Fitting a nanobody to an ArsR-type helix-turn-helix protein

A surface that mixes small hydrophobic side chains with lysines poses two problems at once: a binder must cover the nonpolar patches closely, yet leave each charge with water or a polar partner. The target here, an HTH arsR-type domain-containing protein from Spirochaetales, presents such a surface, largely on helices.

Target sequence: MEIDFAKGSLILKAIADPTRICIVHILSCDEMCVCDLQEYFKLTQPTLSHHLGQLKAVGVVTSRREGKWMYYSINRDVVKFLTGFLDSVFLPGSECLCRTLETFGTGKETSC

Starting nanobody: EVQLVESGGGLVQAGGSLRLSCVASGITLADNMNAWYRQPPGNERDWVATIDDGATIYADSVKGRFTVSRDNAKNTLYLQMNSLEPEDTATYYCWDSKDDIWGQGTLVTVSS

The two are predicted to dock like this:
């Protein structure tokens, strides 16, 4: 039930870029090597690989080697976490953080 | 000259602990996202853990056992590894998101 604000924030920061969110969208359809991904962007291969590295560093994408080629794909478990995280942040139901802060005498820290 | 230098690897028995360090020069780790990766013998380099602005995220295989941290005053990234398993045997690499800078790695061997 507890919202992992730190993890959710880190993943969101990694995809909060027009190029990276488009990469995530494309890879949600099919896994690809960098050269195939490059056909969708006006970017150099090193620049595109840098964006992929940022996404990999938060687990949003994974990679595998097949022969001499490195293929990237979406990590479905992280995607499920992120959608659940957003639901919890925007649609918390009856267990909203603001209602727990009104609990008298708890002494609990109120920050995220 | 930008450099990342890992240290702290070695031979340890299963169930043991190790603390890895990565000292940066020519770059300020706190300005960027930092991560640990590992490459098991004969396998591809896999993501382990990431830290950015105090937020951390872990690969499922190490969650609860490994802790990434950063000492900004020493410009050093750490990986505390507890409850080590033979599957954790790998060369561990430090990474900084600026221009995809990598260290040379430090070997961790976990024996049963």
């Amino acid at each position: 039930m507890e919202i992992d604000f730190a993890k959710g924030s880190l993943i969101l920061k990694a995809i909060a870029d027009p190029t990276r969110i488009c990469i995530v969208h494309i890879l949600s359809c099919d896994e690809m090597c960098v050269c195939d991904l490059q056909e969708y962007f006006k970017l150099t291969q090193p620049t595109l690989s840098h964006h992929l590295g940022q996404l990999k560093a938060v687990g949003v994408v994974t990679s595998r080697r097949e022969g001499k080629w490195m293929y990237y794909s979406i990590n479905r478990d992280v995607v499920k976490f992120l959608t659940g995280f957003l639901d919890s942040v925007f649609l918390p139901g009856s267990e909203c953080l603001c209602r727990t802060l009104e609990t008298f005498g708890t002494g609990k820290e109120t920050s995220c | 000259e930008v450099q990342l230098v890992e240290s702290g690897g070695g031979l340890v028995q299963a169930g043991g602990s190790l603390r890895l360090s990565c000292v940066a020069s020519g770059i300020t780790l706190a300005d960027n996202m930092n991560a640990w990766y590992r490459q098991p013998p004969g396998n591809e380099r896999d993501w382990v853990a990431t830290i950015d602005d105090g937020a951390t995220i872990y690969a499922d295989s190490v969650k609860g056992r490994f802790t990434v941290s950063r000492d900004n005053a020493k410009n050093t990234l750490y990986l505390q590894m507890n409850s080590l398993e033979p599957e954790d045997t790998a060369t561990y690499y430090c990474w900084d998101s600026k221009d995809d800078i990598w260290g040379q790695g430090t070997l961790v061997t976990v024996s049963s």

All structures and binding changes are computed, not measured, and reflect how a structure prediction model rates each variant's interface. Residues are numbered sequentially along each chain, without an antibody numbering scheme.

At the outset, the nanobody's CDR2 lies against target Leu10 and Lys13, while framework and CDR3 residues gather around target Ala57. Each candidate is made from, and compared with, the baseline, meaning the best design so far.

The first candidate, Ala55His in CDR2, is a poorer predicted binder. Alanine rests against target Ala6 and Leu10, whereas the histidine variant cannot be placed reliably. A polar ring may suit this nonpolar patch badly.

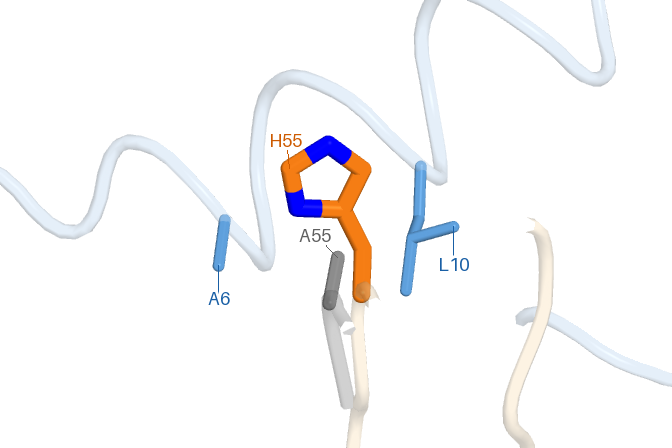
Ala55His near target Ala6 and Leu10, with the old side chain gray, the new one orange and target residues blue. The close-ups each come from a single predicted structure, whose polar contacts are dashed; a bond that most other predictions lack is treated as absent in the text.

Ile57Val, also in CDR2, leaves predicted binding about the same. Isoleucine touches target Lys7, Leu10, Ile11 and Val58, and the shorter valine keeps all but Ile11. That contact seems dispensable here, and the baseline stays as it is.

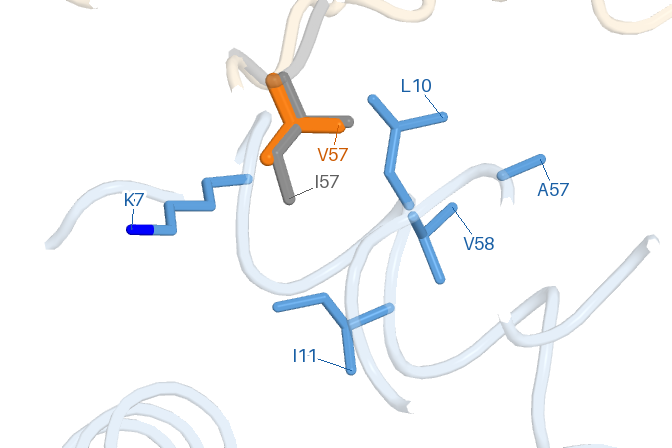
Ile57Val among target Lys7, Leu10, Ile11 and Val58.

With Ile57Gly, predicted binding is far weaker. Glycine removes the side chain that meets this same cluster, and no dependable pose emerges. Lost hydrophobic contact is a likely cause, perhaps with added backbone flexibility.

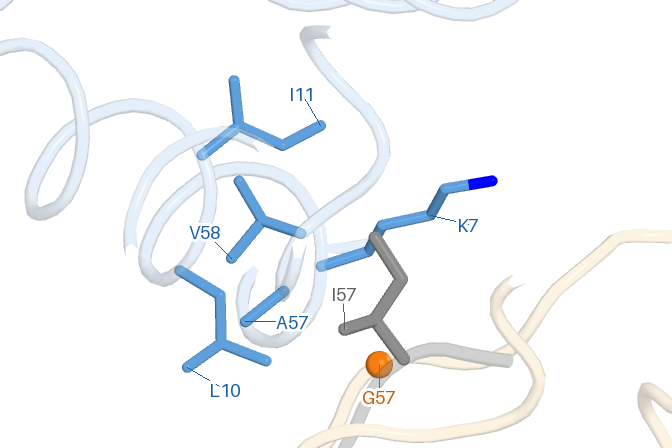
Ile57Gly beside target Lys7, Leu10, Ile11 and Val58.

Thr56Ile/Ser97Gln brings a large predicted loss. In the baseline, CDR2 Thr56 only grazes target Leu10, and CDR3 Ser97 grazes target His50 and Gln54. Both swaps add bulk, but the resulting complex is uncertain and neither can be blamed alone.

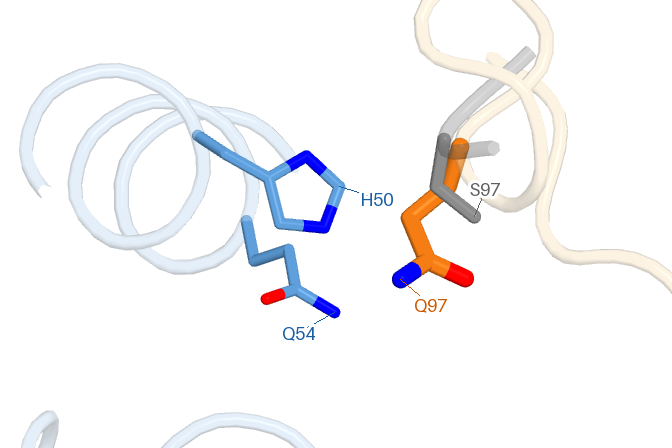
Ser97Gln near target His50 and Gln54.

Asn34Thr/Trp95Tyr makes the modelled interaction stronger. CDR1 position 34 has no consistent target contact before or after. In CDR3, tryptophan touches target Ala57, while tyrosine reaches both Lys56 and Ala57. The nanobody also shifts: its Tyr37 gains a hydrogen bond to the target's Lys56 backbone, its Trp47 trades contacts with target Ala57 for Lys7 and Val78, and its Glu44 leaves target Arg65. The smaller ring may permit this reseating, although the swaps are not separated here. Both enter the baseline.

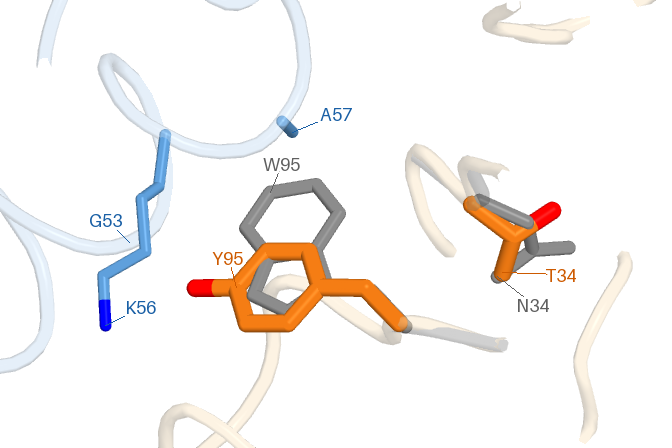
Asn34Thr/Trp95Tyr with target Gly53, Lys56 and Ala57, the old binder laid onto the new pose.

Predicted binding is weaker with Ser97Thr. Serine lightly brushes target Gly53, Gln54 and Ala57, while threonine presses against Gln54. Elsewhere, binder Trp47 loses target Lys7 and Val78 while regaining its Ala57 backbone hydrogen bond, and binder Lys63 approaches the like-charged Lys7. The added methyl group may nudge the wider interface out of alignment.

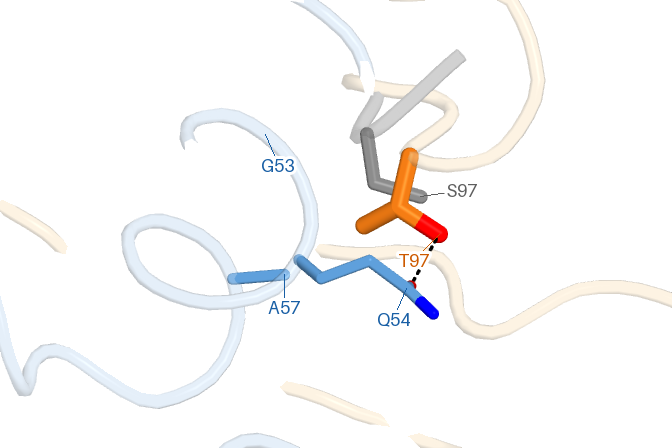
Ser97Thr beside target Gly53, Gln54 and Ala57.

Asp100Leu, in CDR3, is a far poorer predicted binder. In the baseline, aspartate forms a salt bridge with target Lys56. Leucine cannot pair with that charge, which plausibly explains why the variant finds no convincing position on the target.

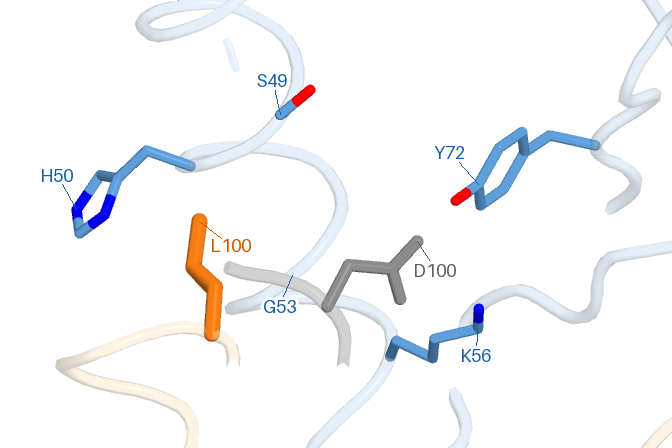
Asp100Leu with target Ser49, His50, Gly53, Lys56 and Tyr72.

For Ile57Leu/Ser97Ile, the modelled interaction gets much weaker. Binder Ile57 now sits against target Ala6, Lys7, Leu10 and Val58, and Ser97 skims the helix bearing target Gly53. One swap moves a branch point and the other adds bulk. Either could disturb the fit, but there is no reliable structure to distinguish them.

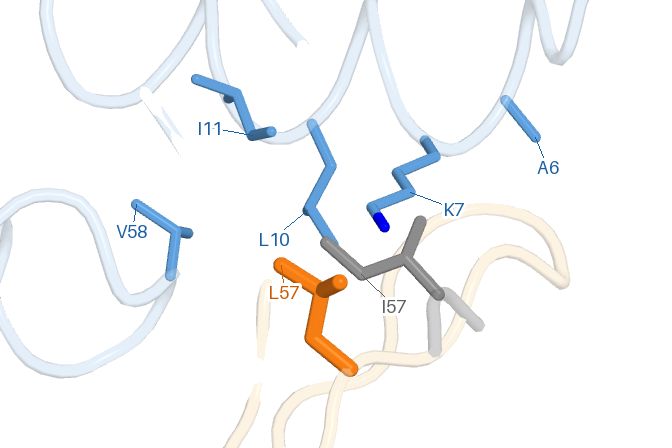
Ile57Leu among target Ala6, Lys7, Leu10 and Val58.

Ile57Trp produces a large predicted loss. Isoleucine's contacts around target Leu10 and Val58 give way to an uncertain arrangement. Tryptophan is hydrophobic too, so its broad, rigid ring probably has the wrong size or shape for this space.

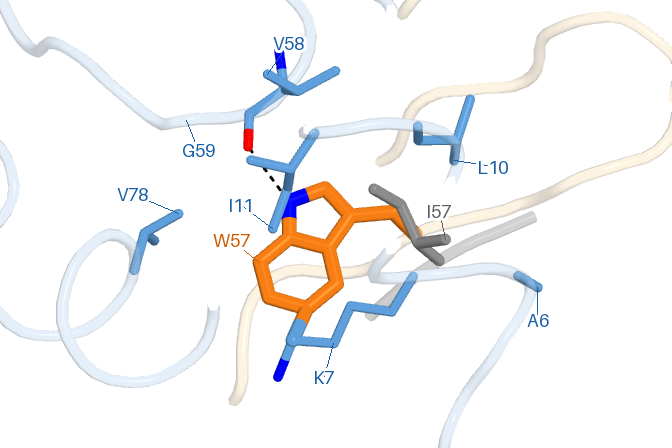
Ile57Trp with target Ala6, Lys7, Leu10, Val58 and Val78.

Ile57Val, tried on the present baseline, weakens predicted binding. Valine earlier kept most of isoleucine's contacts, but now the complex cannot be modelled with confidence. The shifted pose may depend more on isoleucine's reach, which now includes target Ala6. A swap that is neutral in one background need not stay neutral in another.

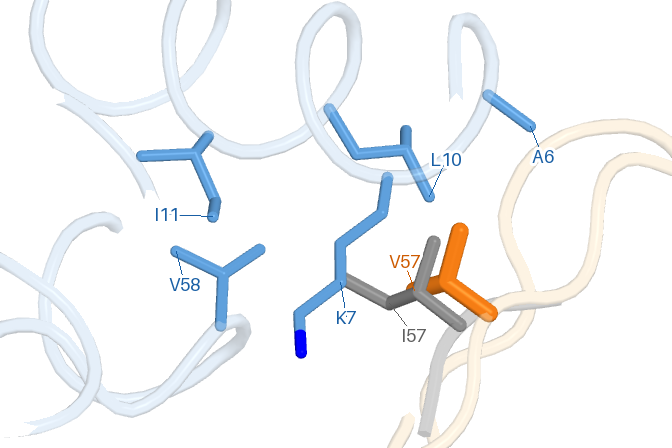
Ile57Val beside target Ala6, Lys7, Leu10 and Val58.

The candidate Ile57Leu/Tyr95Trp is a poorer predicted binder. Leucine keeps target Lys7, Leu10 and Val58 but misses Ala6, and the restored tryptophan loses target Lys56. The pose shifts, breaking binder Tyr37's hydrogen bond and returning binder Trp47 to target Ala57. Since Thr34 remains, this partial reversal suggests that Tyr95 supports the newer pose, though the leucine clouds the comparison.

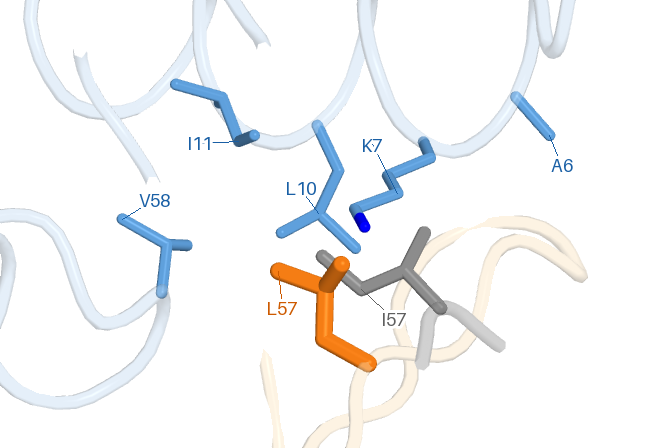
Ile57Leu near target Ala6, Lys7, Leu10 and Val58.

With Thr50Arg/Tyr95Lys, predicted binding is much weaker. Framework Thr50 hydrogen-bonds to the target's Ala57 backbone, and Tyr95 lies against target Lys56 and Ala57. Their replacements yield no trustworthy pose. Two long, positive side chains may be hard to accommodate near Lys56, but their separate effects are unknown.

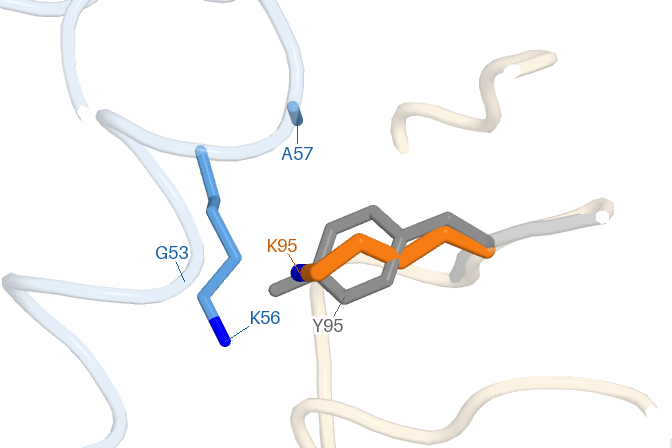
Tyr95Lys with target Gly53, Lys56 and Ala57, the variant laid onto the earlier design's pose.

Tyr58Leu, in CDR2, gives a predicted loss. The tyrosine's backbone hydrogen-bonds to target Lys7, whereas leucine hardly meets that residue. Binder Ile57 also loses target Ala6, and a new hydrogen bond from binder Ser97 to target Gln54 evidently does not compensate. The aromatic side chain may help indirectly, by positioning the backbone.

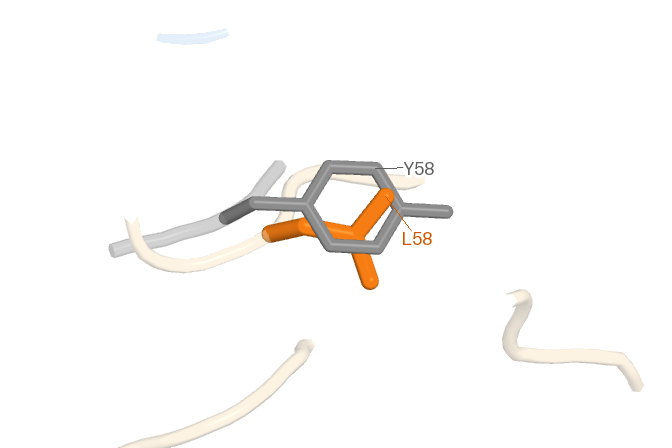
Tyr58Leu, with no target residue close enough to be drawn.

Ala55Leu gives a predicted gain. In this baseline alanine has no lasting target contact, but leucine reaches target Leu10. Given the earlier loss with histidine, albeit in another background, the patch seems to favor aliphatic surface over mere size. Leu55 is carried forward.

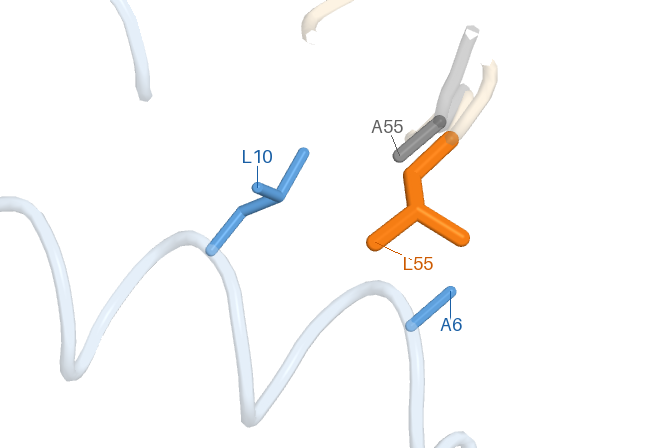
Ala55Leu near target Ala6 and Leu10.

The modelled interaction gets far weaker with Tyr58Ile/Ser97Ile. The swaps alter the residue that hydrogen-bonds to target Lys7 and the serine that brushes target Gln54, and the nanobody's placement becomes uncertain. Other single swaps at both positions have brought predicted losses, so both may contribute.

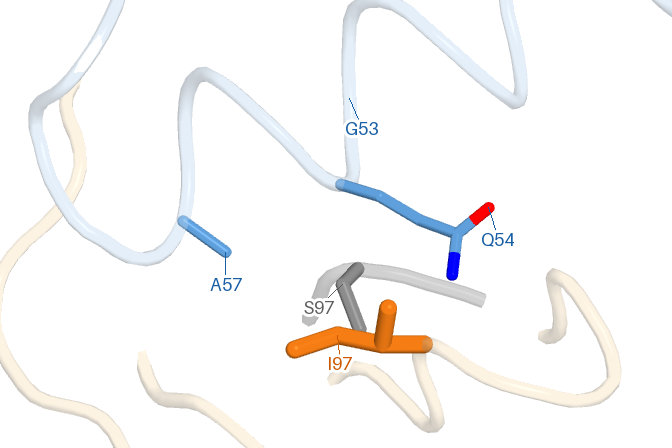
Ser97Ile beside target Gly53, Gln54 and Ala57.

Asp52Gly, in CDR2, makes predicted binding far stronger. Aspartate lies against target Leu10 and forms a salt bridge with target Lys13, while glycine scarcely touches Leu10. Its neighbors take over: binder Asp53 pairs with Lys13, and both Asp53 and Met33 settle against Leu10. Met33 leaves target Ala57, and binder Tyr37 loses its packing against target Lys56. Removing the side chain probably lets the loops close around Leu10 without sacrificing the charge pair. Gly52 joins the baseline.

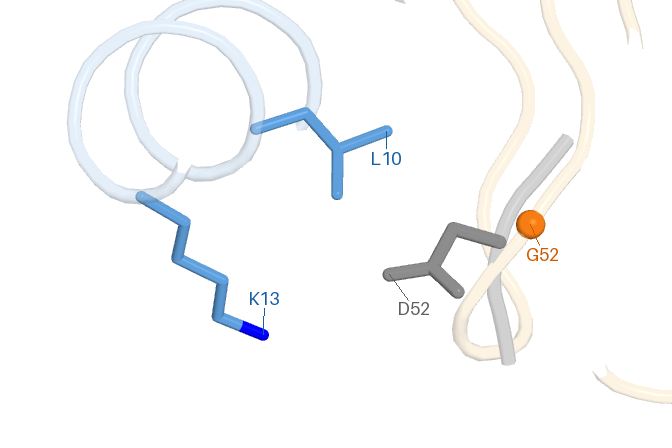
Asp52Gly with target Leu10 and Lys13.

Ile57Met/Asp100Gln results in weaker predicted binding. Methionine exchanges contact with target Ala6 for Ile11. Glutamine replaces the salt bridge to target Lys56 with hydrogen bonds to target Ser49, Lys56 and Tyr72, and binder Asp53 slips off target Leu10. Neutral hydrogen bonds may not repay the lost charge pair, although the methionine could equally be responsible.

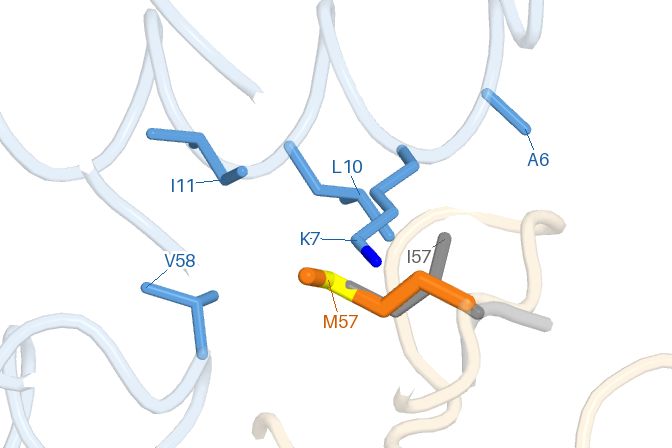
Ile57Met among target Ala6, Lys7, Leu10, Ile11 and Val58.

The best design overall carries Asn34Thr/Asp52Gly/Ala55Leu/Trp95Tyr. It is a far better predicted binder than the starting nanobody, and its interface is modelled with confidence.

Final sequence: EVQLVESGGGLVQAGGSLRLSCVASGITLADNMTAWYRQPPGNERDWVATIGDGLTIYADSVKGRFTVSRDNAKNTLYLQMNSLEPEDTATYYCYDSKDDIWGQGTLVTVSS

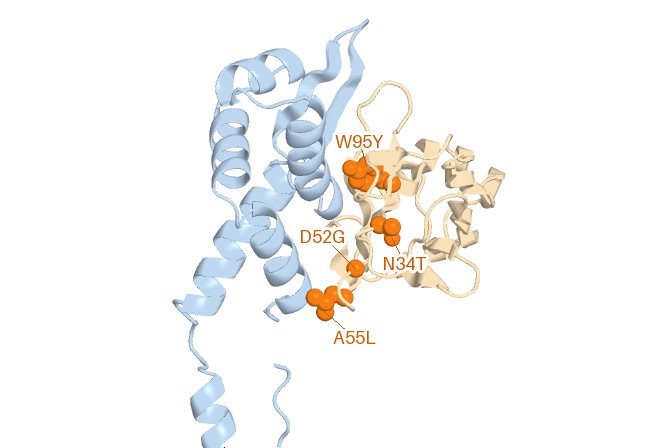
The whole final complex, with the target pale blue, the binder pale orange and the side chains that differ from the start as orange spheres.

The predictions favor a binder that covers the target's Ala6, Leu10 and Val58 patch with well-fitted aliphatic side chains. That means isoleucine at binder position 57 and leucine at 55, with glycine at 52 apparently making room for Met33 and Asp53. Around target Lys56 and Ala57, they favor Tyr95, introduced together with Thr34, and hydrogen bonds from binder Tyr37 and Thr50 to the target backbone. Binder Trp47 adds nonpolar contact with target Val58 and Val78, and binder Tyr58 holds target Lys7 through its backbone.

Complementary charges complete the modelled interface: binder Asp100, Asp53, Asp60, Glu44 and Lys63 pair with target Lys56, Lys13, Lys7, Arg64 and Asp4, respectively. The predictions argue against removing the charge at binder position 100, shrinking or greatly enlarging Ile57, replacing Tyr58 with an aliphatic residue, placing histidine at 55 or adding bulk at Ser97. Positive side chains at 50 and 95, tested only together, are also disfavored.